# Fitting a minibinder to a DUF1579 protein

How can one small protein satisfy a surface that is both oily and charged? The site on this target, a DUF1579 domain-containing protein from Actinomycetota, mixes nonpolar side chains with acidic and basic ones across its strands and loops. Covering nonpolar surface releases water favorably, while burying a charge without a partner is costly.

The target sequence: MTTNPALQPLEFLVGDWEMDLFNAEFLPDPETRVRGSATFAWVEQGAALVMRQGDNATWIIGRDDSADDFHVLYSDDRGVSRVYRMTFDGHRWTLQRNTAEFSQRFEATIGTEGTTIEGRWEKSFDAGENWQHDFNINYTKTTP

The starting binder, 71 residues long: SRSVYEERREEFLEVLERLDEEARRRGVEPFSLFDELVEELVEELGVSRDEAERAGKEYAEELLKKLFGGE

Predicted structure:
Amino acid sequence: MTTNPALQPLEFLVGDWEMDLFNAEFLPDPETRVRGSATFAWVEQGAALVMRQGDNATWIIGRDDSADDFHVLYSDDRGVSRVYRMTFDGHRWTLQRNTAEFSQRFEATIGTEGTTIEGRWEKSFDAGENWQHDFNINYTKTTP
Amino acid sequence: SRSVYEERREEFLEVLERLDEEARRRGVEPFSLFDELVEELVEELGVSRDEAERAGKEYAEELLKKLFGGE
């Protein structure tokens, strides 16, 4: 049991994953893949879940005691720090960040064995009124 | 043979890194403003739009590989 019980359903994430980013307008073609790696691990015996993406980026995933949803603090070595709201229902995994000028959302489906995640990021320039495709990102678990 | 981006790398990076920083200060991902990035490359470096687009995409791939810890 995680020390924060709300995080217990995220246990399937713990371990190592390969990441593939593709189907992005800013890459040469839809089949161009940028491959990376991620490791998810508990801190404080399950009070939060930390993802390290290569050596350059981190997600800290938690849920405030009074909140309905998770929050994610994303940071990377460009000096970026962003907060996303996150939901997870066992099959669908979402993140979203809304600002007046630029909003981002992620939707992904978890494979039935919990070893694949097929996701998509979208972007909005009108505070979430209209959303456009940004890129796809898939995770494949590399640890048993 | 090398692309224009690789041949004039320092010039491209000077512009691209400035645009990247300006977008981040606004809370925007720089590649979400790709058309503006391309237009600025054309204006500042005097390259064709096709060359600027290719350079922008090469830069994006490099940056993403670093952020993902890729190879």
């Amino acid at each position: 049991m995680t020390t924060n019980p709300a995080l217990q359903p995220l246990e399937f994430l713990v371990g190592d994953w390969e990441m593939d980013l593709f189907n992005a307008e800013f890459l040469p073609d839809p089949e161009t893949r940028v491959r990376g790696s991620a490791t998810f691990a508990w801190v404080e015996q399950g009070a939060a879940l930390v993802m390290r993406q290569g050596d350059n980026a981190t997600w800290i995933i938690g849920r405030d005691d009074s909140a309905d949803d998770f929050h994610v603090l994303y940071s990377d070595d460009r000096g970026v720090s962003r907060v996303y709201r996150m939901t997870f229902d066992g099959h669908r995994w979402t993140l979203q960040r809304n600002t007046a000028e630029f909003s981002q959302r992620f939707e992904a489906t978890i494979g039935t064995e919990g070893t694949t995640i097929e996701g998509r990021w979208e972007k909005s320039f009108d505070a979430g009124e209209n959303w456009q495709h940004d890129f796809n990102i898939n995770y494949t678990k590399t640890t048993p | 043979s090398r692309s224009v981006y690789e041949e004039r790398r320092e010039e491209f990076l000077e512009v691209l890194e400035r645009l990247d920083e300006e977008a981040r200060r606004r809370g925007v991902e720089p590649f979400s403003l790709f058309d503006e990035l391309v237009e600025e490359l054309v204006e500042e470096l005097g390259v064709s739009r096709d060359e600027a687009e290719r350079a922008g995409k090469e830069y994006a791939e490099e940056l993403l590989k670093k952020l993902f810890g890729g190879e």

Every structure and effect on binding here is computed, and none is measured. Each round alters the binder and is compared with the best design so far, initially the starting one.

## Helix 3 and the binder's loop

Round 1. How does predicted affinity change with E61Y?

Prediction: It holds steady. The binder's Glu61, in helix 3, only grazes the target's Leu27, Pro28, Thr32 and Val34. Tyrosine rests against Leu27, Thr32 and Val34, but the closer fit brings no clear gain, and the substitution is not kept.

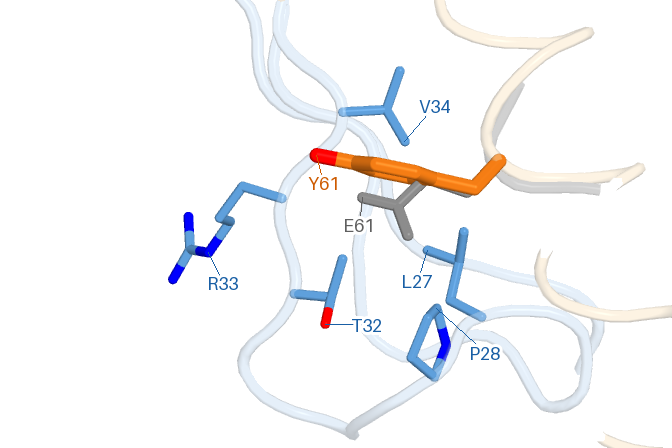
E61Y near the target's Leu27, Pro28, Thr32 and Val34, with the old side chain gray, the new one orange and target residues blue. Dashes in these pictures mark polar contacts in a single prediction; only those that persist from model to model count as bonds in the text.

Round 2. Is G27D likely to strengthen binding?

Prediction: No, it is probably neutral. Gly27, in the binder's loop, hydrogen-bonds through its backbone to the target's Arg97. Aspartate instead forms salt bridges with Arg82 and Arg97, perhaps an even trade. Glycine stays.

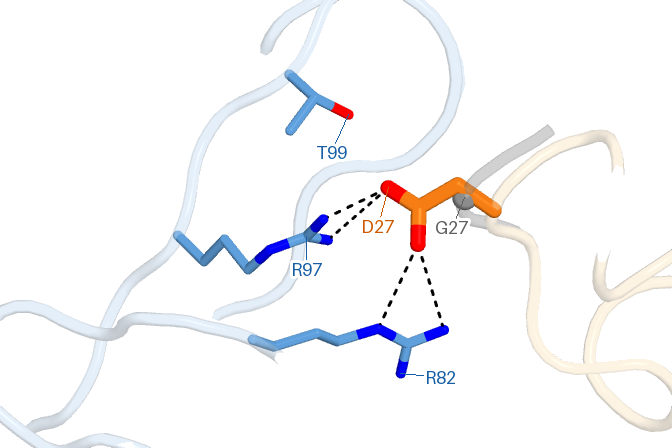
G27D with the target's Arg82, Arg97 and Thr99.

Round 3. Does computed binding go up, down or stay flat with F68S?

Prediction: Far down. Near the end of helix 3, the binder's Phe68 covers the target's Met19, Leu21, Val34, Gly36, Gln53 and Ile137, and shares a backbone hydrogen bond with Ser37. With serine, the binder cannot be placed reliably. A small polar group probably leaves this largely nonpolar patch unfilled, and Phe68 remains.

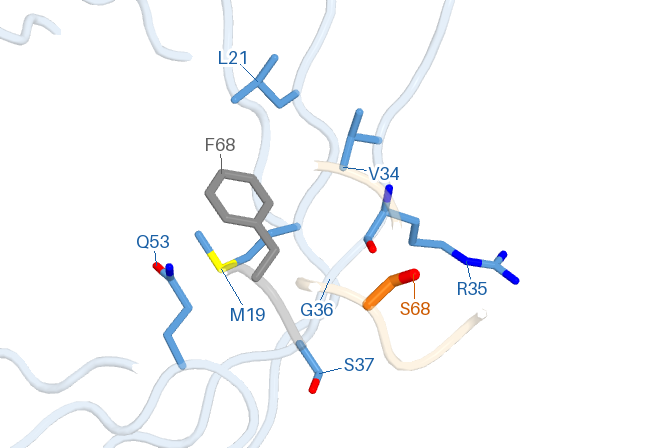
F68S laid onto the earlier design's pose, near the target's Met19, Leu21, Val34 and Gln53.

Round 4. What do E61K and F68Q together do to predicted affinity?

Prediction: It falls sharply. No dependable complex emerges, and both are dropped. Glutamine is longer than serine but still polar, so it may likewise suit the target's Met19, Leu21 and Val34 poorly. The charge reversal at binder position 61 could also contribute.

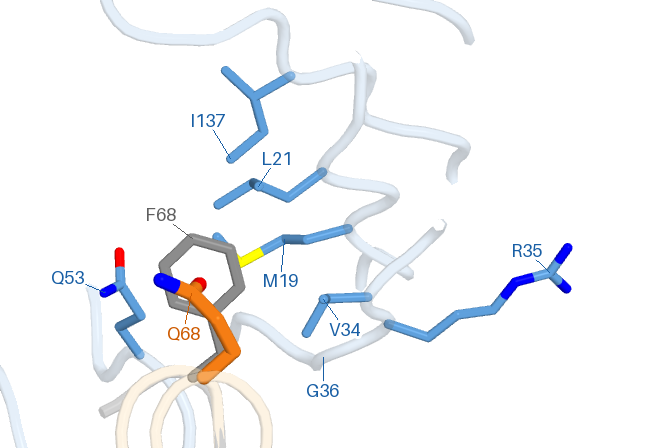
F68Q with the target's Met19, Leu21, Val34 and Ile137.

Round 5. Are S32E and F68L together likely to strengthen binding?

Prediction: Yes, likely, and both are carried forward. In the binder's loop, Glu32 keeps serine's contact with the target's Phe102 and adds a salt bridge to Lys123, though it lies near the like-charged Asp134. Leu68 gives up Gly36 and Ile137 but still covers Met19, Leu21, Val34 and Gln53, with backbone hydrogen bonds to Ser37 and Gly54.

Leucine plausibly preserves the nonpolar cover that serine and glutamine cannot offer. Because the substitutions arrive together, neither can claim the gain alone.

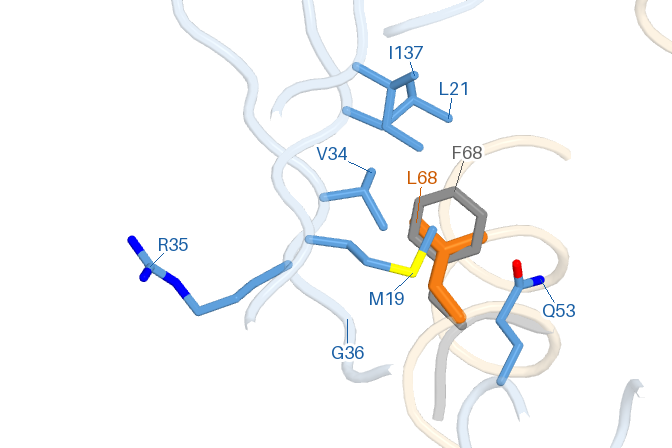
F68L with the target's Met19, Leu21, Val34 and Gln53.

## The arginine-facing loop and the middle of helix 3

Round 6. Up, down or flat: where does modelled binding go with G27E?

Prediction: Steeply down. Glycine's backbone bond to the target's Arg97 disappears, and glutamate merely brushes Arg82, Arg97 and Phe102. The binder's Arg26 also loses its salt bridge to the target's Glu101. Aspartate was tolerated in the starting design, so the extra length may put the charge in the wrong place. Gly27 stays.

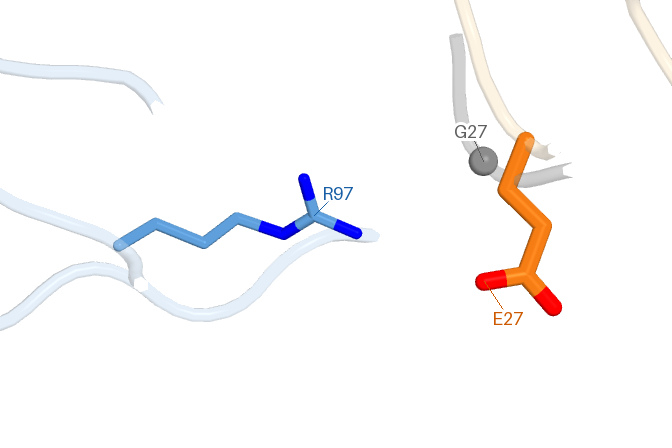
G27E with the target's Arg97.

Round 7. How does predicted affinity respond to E61N?

Prediction: It drops greatly, and the substitution is discarded. The binder's Glu61 now lies against the target's Leu27 and Pro28, whereas the asparagine variant has no trustworthy placement. Asparagine is shorter and favors helices less than glutamate or tyrosine, which may matter, but the contacts cannot settle the cause.

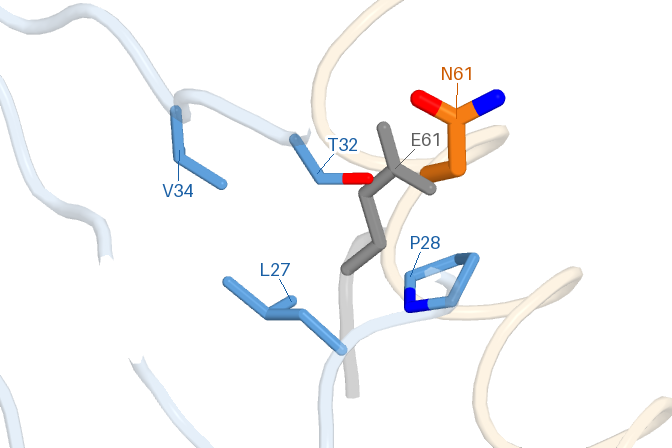
E61N laid onto the earlier design's pose, near the target's Leu27, Pro28, Thr32 and Val34.

Round 8. Is E29A likely to strengthen binding?

Prediction: No, it probably weakens it greatly. Glu29, in the binder's loop, forms salt bridges with the target's Arg78 and Arg82, which alanine scarcely reaches. The binder's Glu32 switches from Lys123 to Arg82, and Gly27 loses its bond to Arg97. The acid at 29 seems to hold the loop in position, and it is retained.

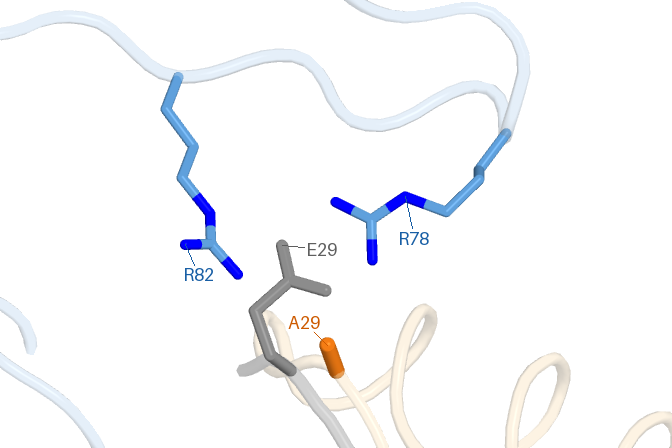
E29A with the target's Arg78 and Arg82.

Round 9. With L63I, is computed binding up, down or flat?

Prediction: Far down. Leu63, in helix 3, makes only glancing contact with the target's Arg78, and isoleucine makes no lasting contact. The binder's Leu67 loses its contact with Arg78 and its backbone bond to Gln53. Isoleucine branches closer to the backbone and may disturb the helix, since the direct contact seems too small to explain the loss. Leu63 stays.

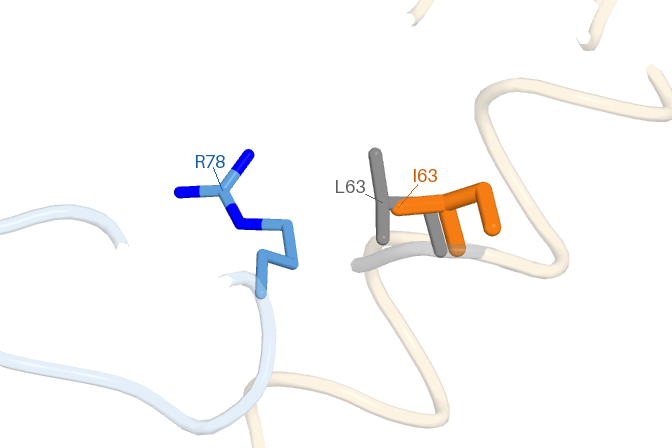
L63I with the target's Arg78.

Round 10. What happens to predicted affinity with L63Y and L64K?

Prediction: It falls steeply, leaving no reliable bound arrangement. The binder's Leu64 nestles against the target's Leu21, Phe26 and Val34, where lysine's charge would find no partner. Yet position 63 has already proved sensitive, so either substitution could be responsible. Neither is kept.

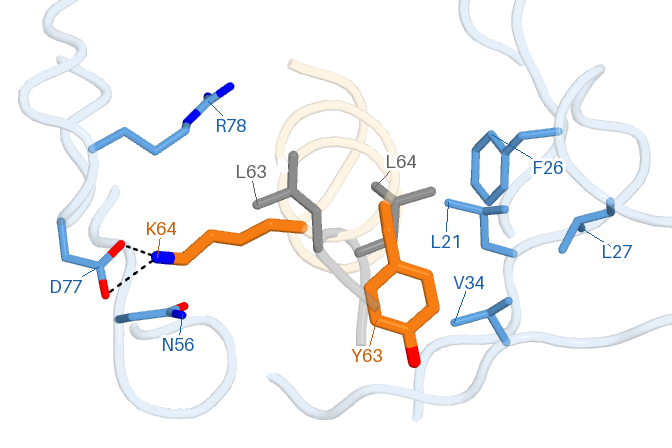
L63Y and L64K with the target's Leu21, Phe26, Val34 and Arg78.

## Along helix 3

Round 11. Is E61Y likely to strengthen binding in the design that carries Glu32 and Leu68?

Prediction: Yes, likely, and it joins the best design so far. Glutamate touches the target's Leu27 and Pro28, while tyrosine spans Leu27, Thr32 and Val34. The binder's Ala60 also comes into contact with the target's Phe26. A broad ring plausibly suits this mostly nonpolar surface. However, the same ring contacts gave no gain in round 1, so their value appears to depend on the rest of the binder.

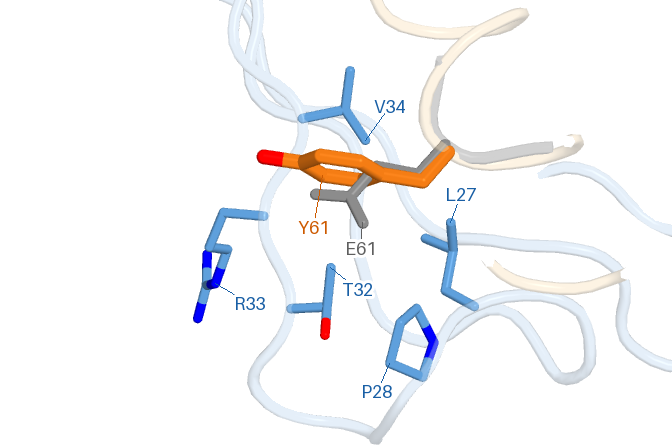
E61Y with the target's Leu27, Pro28, Thr32 and Val34.

Round 12. Does L64R send modelled binding up or down, or leave it flat?

Prediction: Down. Arginine keeps the contact with the target's Phe26 and reaches Phe135, but abandons Leu21 and Val34. The binder's Phe34 also loses touch with Phe26. As suspected for lysine, a charged tip seems ill suited to this oily spot, so Leu64 remains.

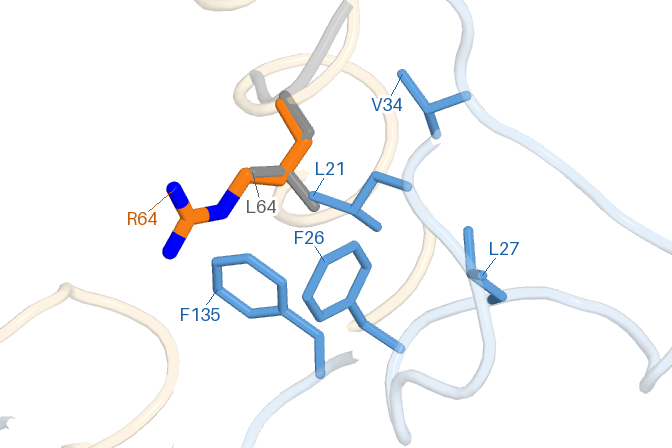
L64R with the target's Leu21, Phe26, Val34 and Phe135.

Round 13. What change in predicted affinity follows E51D?

Prediction: It rises, and Asp51 is carried forward. Neither acid at this helix 3 position makes lasting contact with the target. Elsewhere, the binder's Arg24 settles against the target's Arg78 despite their like charges, and Ala60 leaves Phe26. These contacts do not explain the gain.

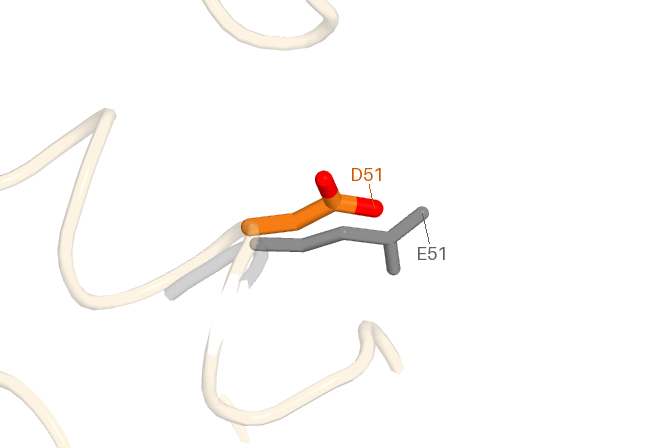
E51D, with no target residue close enough to be drawn.

## The loop and the helix ends

Round 14. Is F31Y likely to strengthen binding?

Prediction: No, it probably changes little. Either ring at this position in the binder's loop leans on the target's Phe26, and the added hydroxyl finds no evident partner. Phe31 is kept.

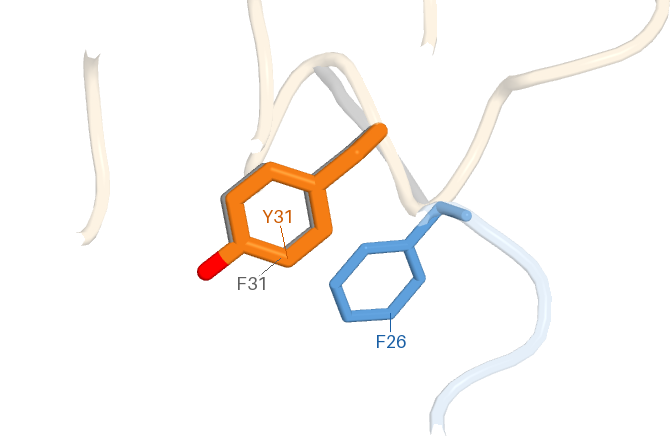
F31Y with the target's Phe26.

Round 15. Up, down or flat: what is expected of binding after G27N?

Prediction: Down. Asparagine loses glycine's backbone bond to the target's Arg97 and only skims Arg82, Arg97 and Phe102. The binder's Arg24 also parts from Arg78 and Val80. Of the replacements tried, only aspartate appears to compensate with salt bridges, though it was tested in an earlier design. Glycine stays.

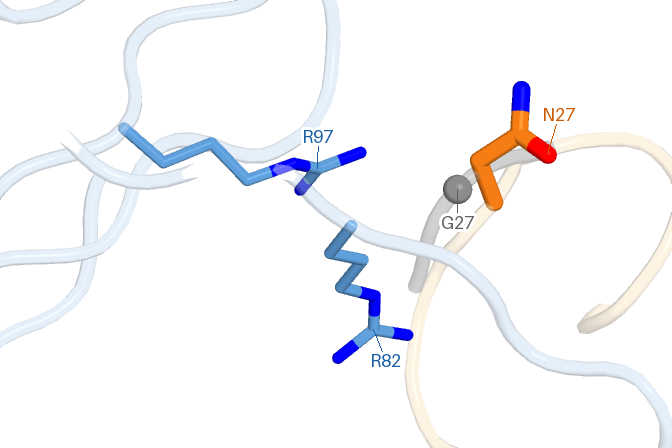
G27N with the target's Arg82 and Arg97.

Round 16. How does R26L affect predicted affinity?

Prediction: It falls. The binder's Arg26, at the end of helix 1, forms a salt bridge with the target's Glu101. Leucine still touches that glutamate but cannot pair with its charge, a likely reason for the loss. The binder's Arg24 also leaves Arg78. Arg26 is retained.

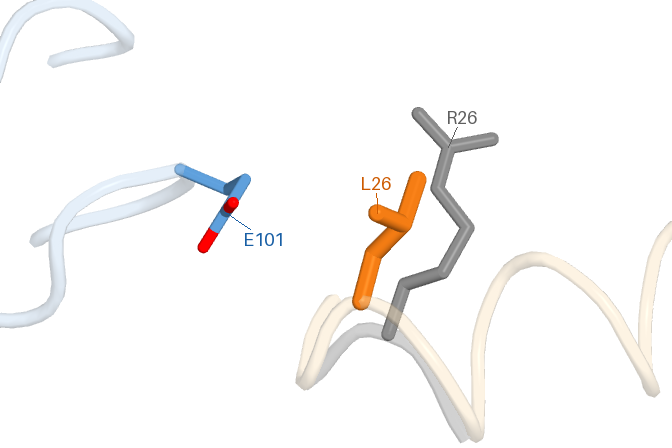
R26L with the target's Glu101.

Round 17. Is L68E likely to strengthen binding?

Prediction: No, it probably weakens it severely. The binder's Leu68 covers the target's Leu21, Val34 and Gln53, and with glutamate no credible complex is found. Burying a charge here is presumably costly, in keeping with the serine and glutamine variants. Leucine stays.

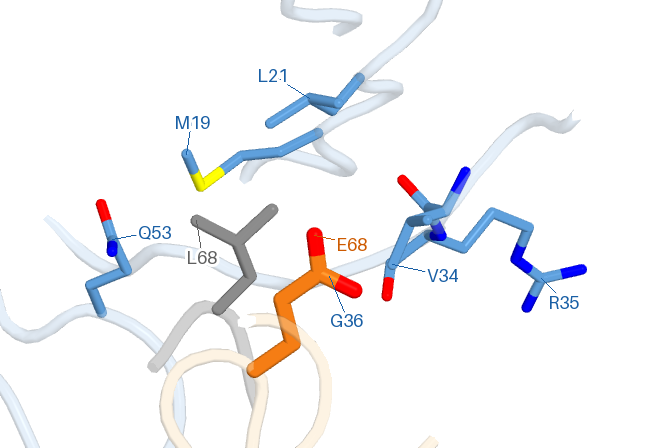
L68E with the target's Met19, Leu21, Val34 and Gln53.

Round 18. With Tyr61 and Asp51 in place, is computed binding up, down or flat after E29A?

Prediction: Far down. The salt bridge to the target's Arg78 vanishes. As in round 8, the binder's Glu32 pairs with Arg82 and Gly27 loses its bond to Arg97. A neighboring acid apparently cannot stand in for Glu29, which is kept.

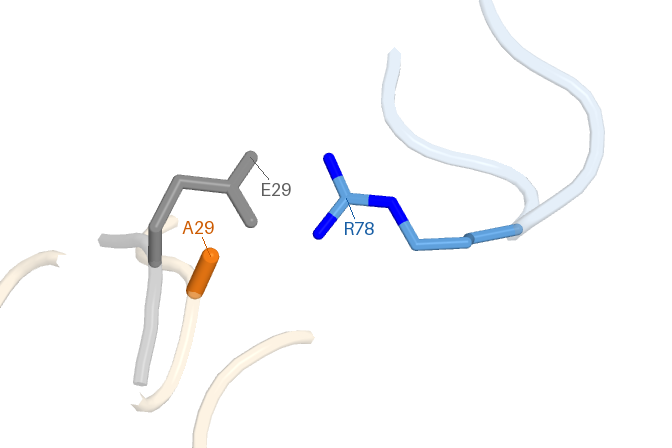
E29A with the target's Arg78.

## What the target asks of a binder

The best design overall comes from round 13 and carries S32E, E51D, E61Y and F68L. Its predicted binding is far stronger than the starting design's, and its interface is modelled with confidence.

Its sequence: SRSVYEERREEFLEVLERLDEEARRRGVEPFELFDELVEELVEELGVSRDDAERAGKEYAYELLKKLLGGE

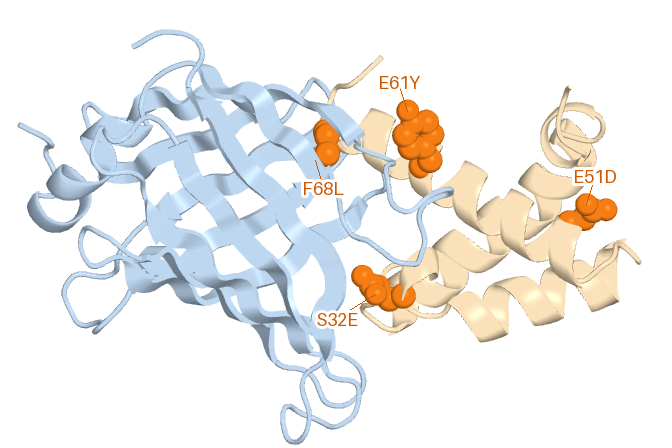
The final complex, with the target pale blue, the binder pale orange and side chains that differ from the start as orange spheres.

The predictions favor sizeable nonpolar side chains where helix 3 meets the target's Leu21, Phe26 and Val34: leucine at binder position 64, and leucine or phenylalanine at 68. Tyrosine at 61 extends this cover to Leu27 and Thr32, with a benefit seen only alongside Glu32 and Leu68. Either phenylalanine or tyrosine serves at 31, against the target's Phe26.

On the charged side, they favor the binder's Glu29 facing Arg78, Arg26 facing Glu101, and Gly27 offering its backbone to Arg97. Glu32 reaches the target's Lys123, although its separate worth is untested, and Asp51 helps for reasons the contacts do not reveal.

The predictions argue against polar or charged side chains at binder position 68, positive charge at 64, asparagine at 61, glutamate or asparagine at 27, and removing the charge at 26 or 29. They also favor leaving Leu63 alone, even though it hardly meets the target.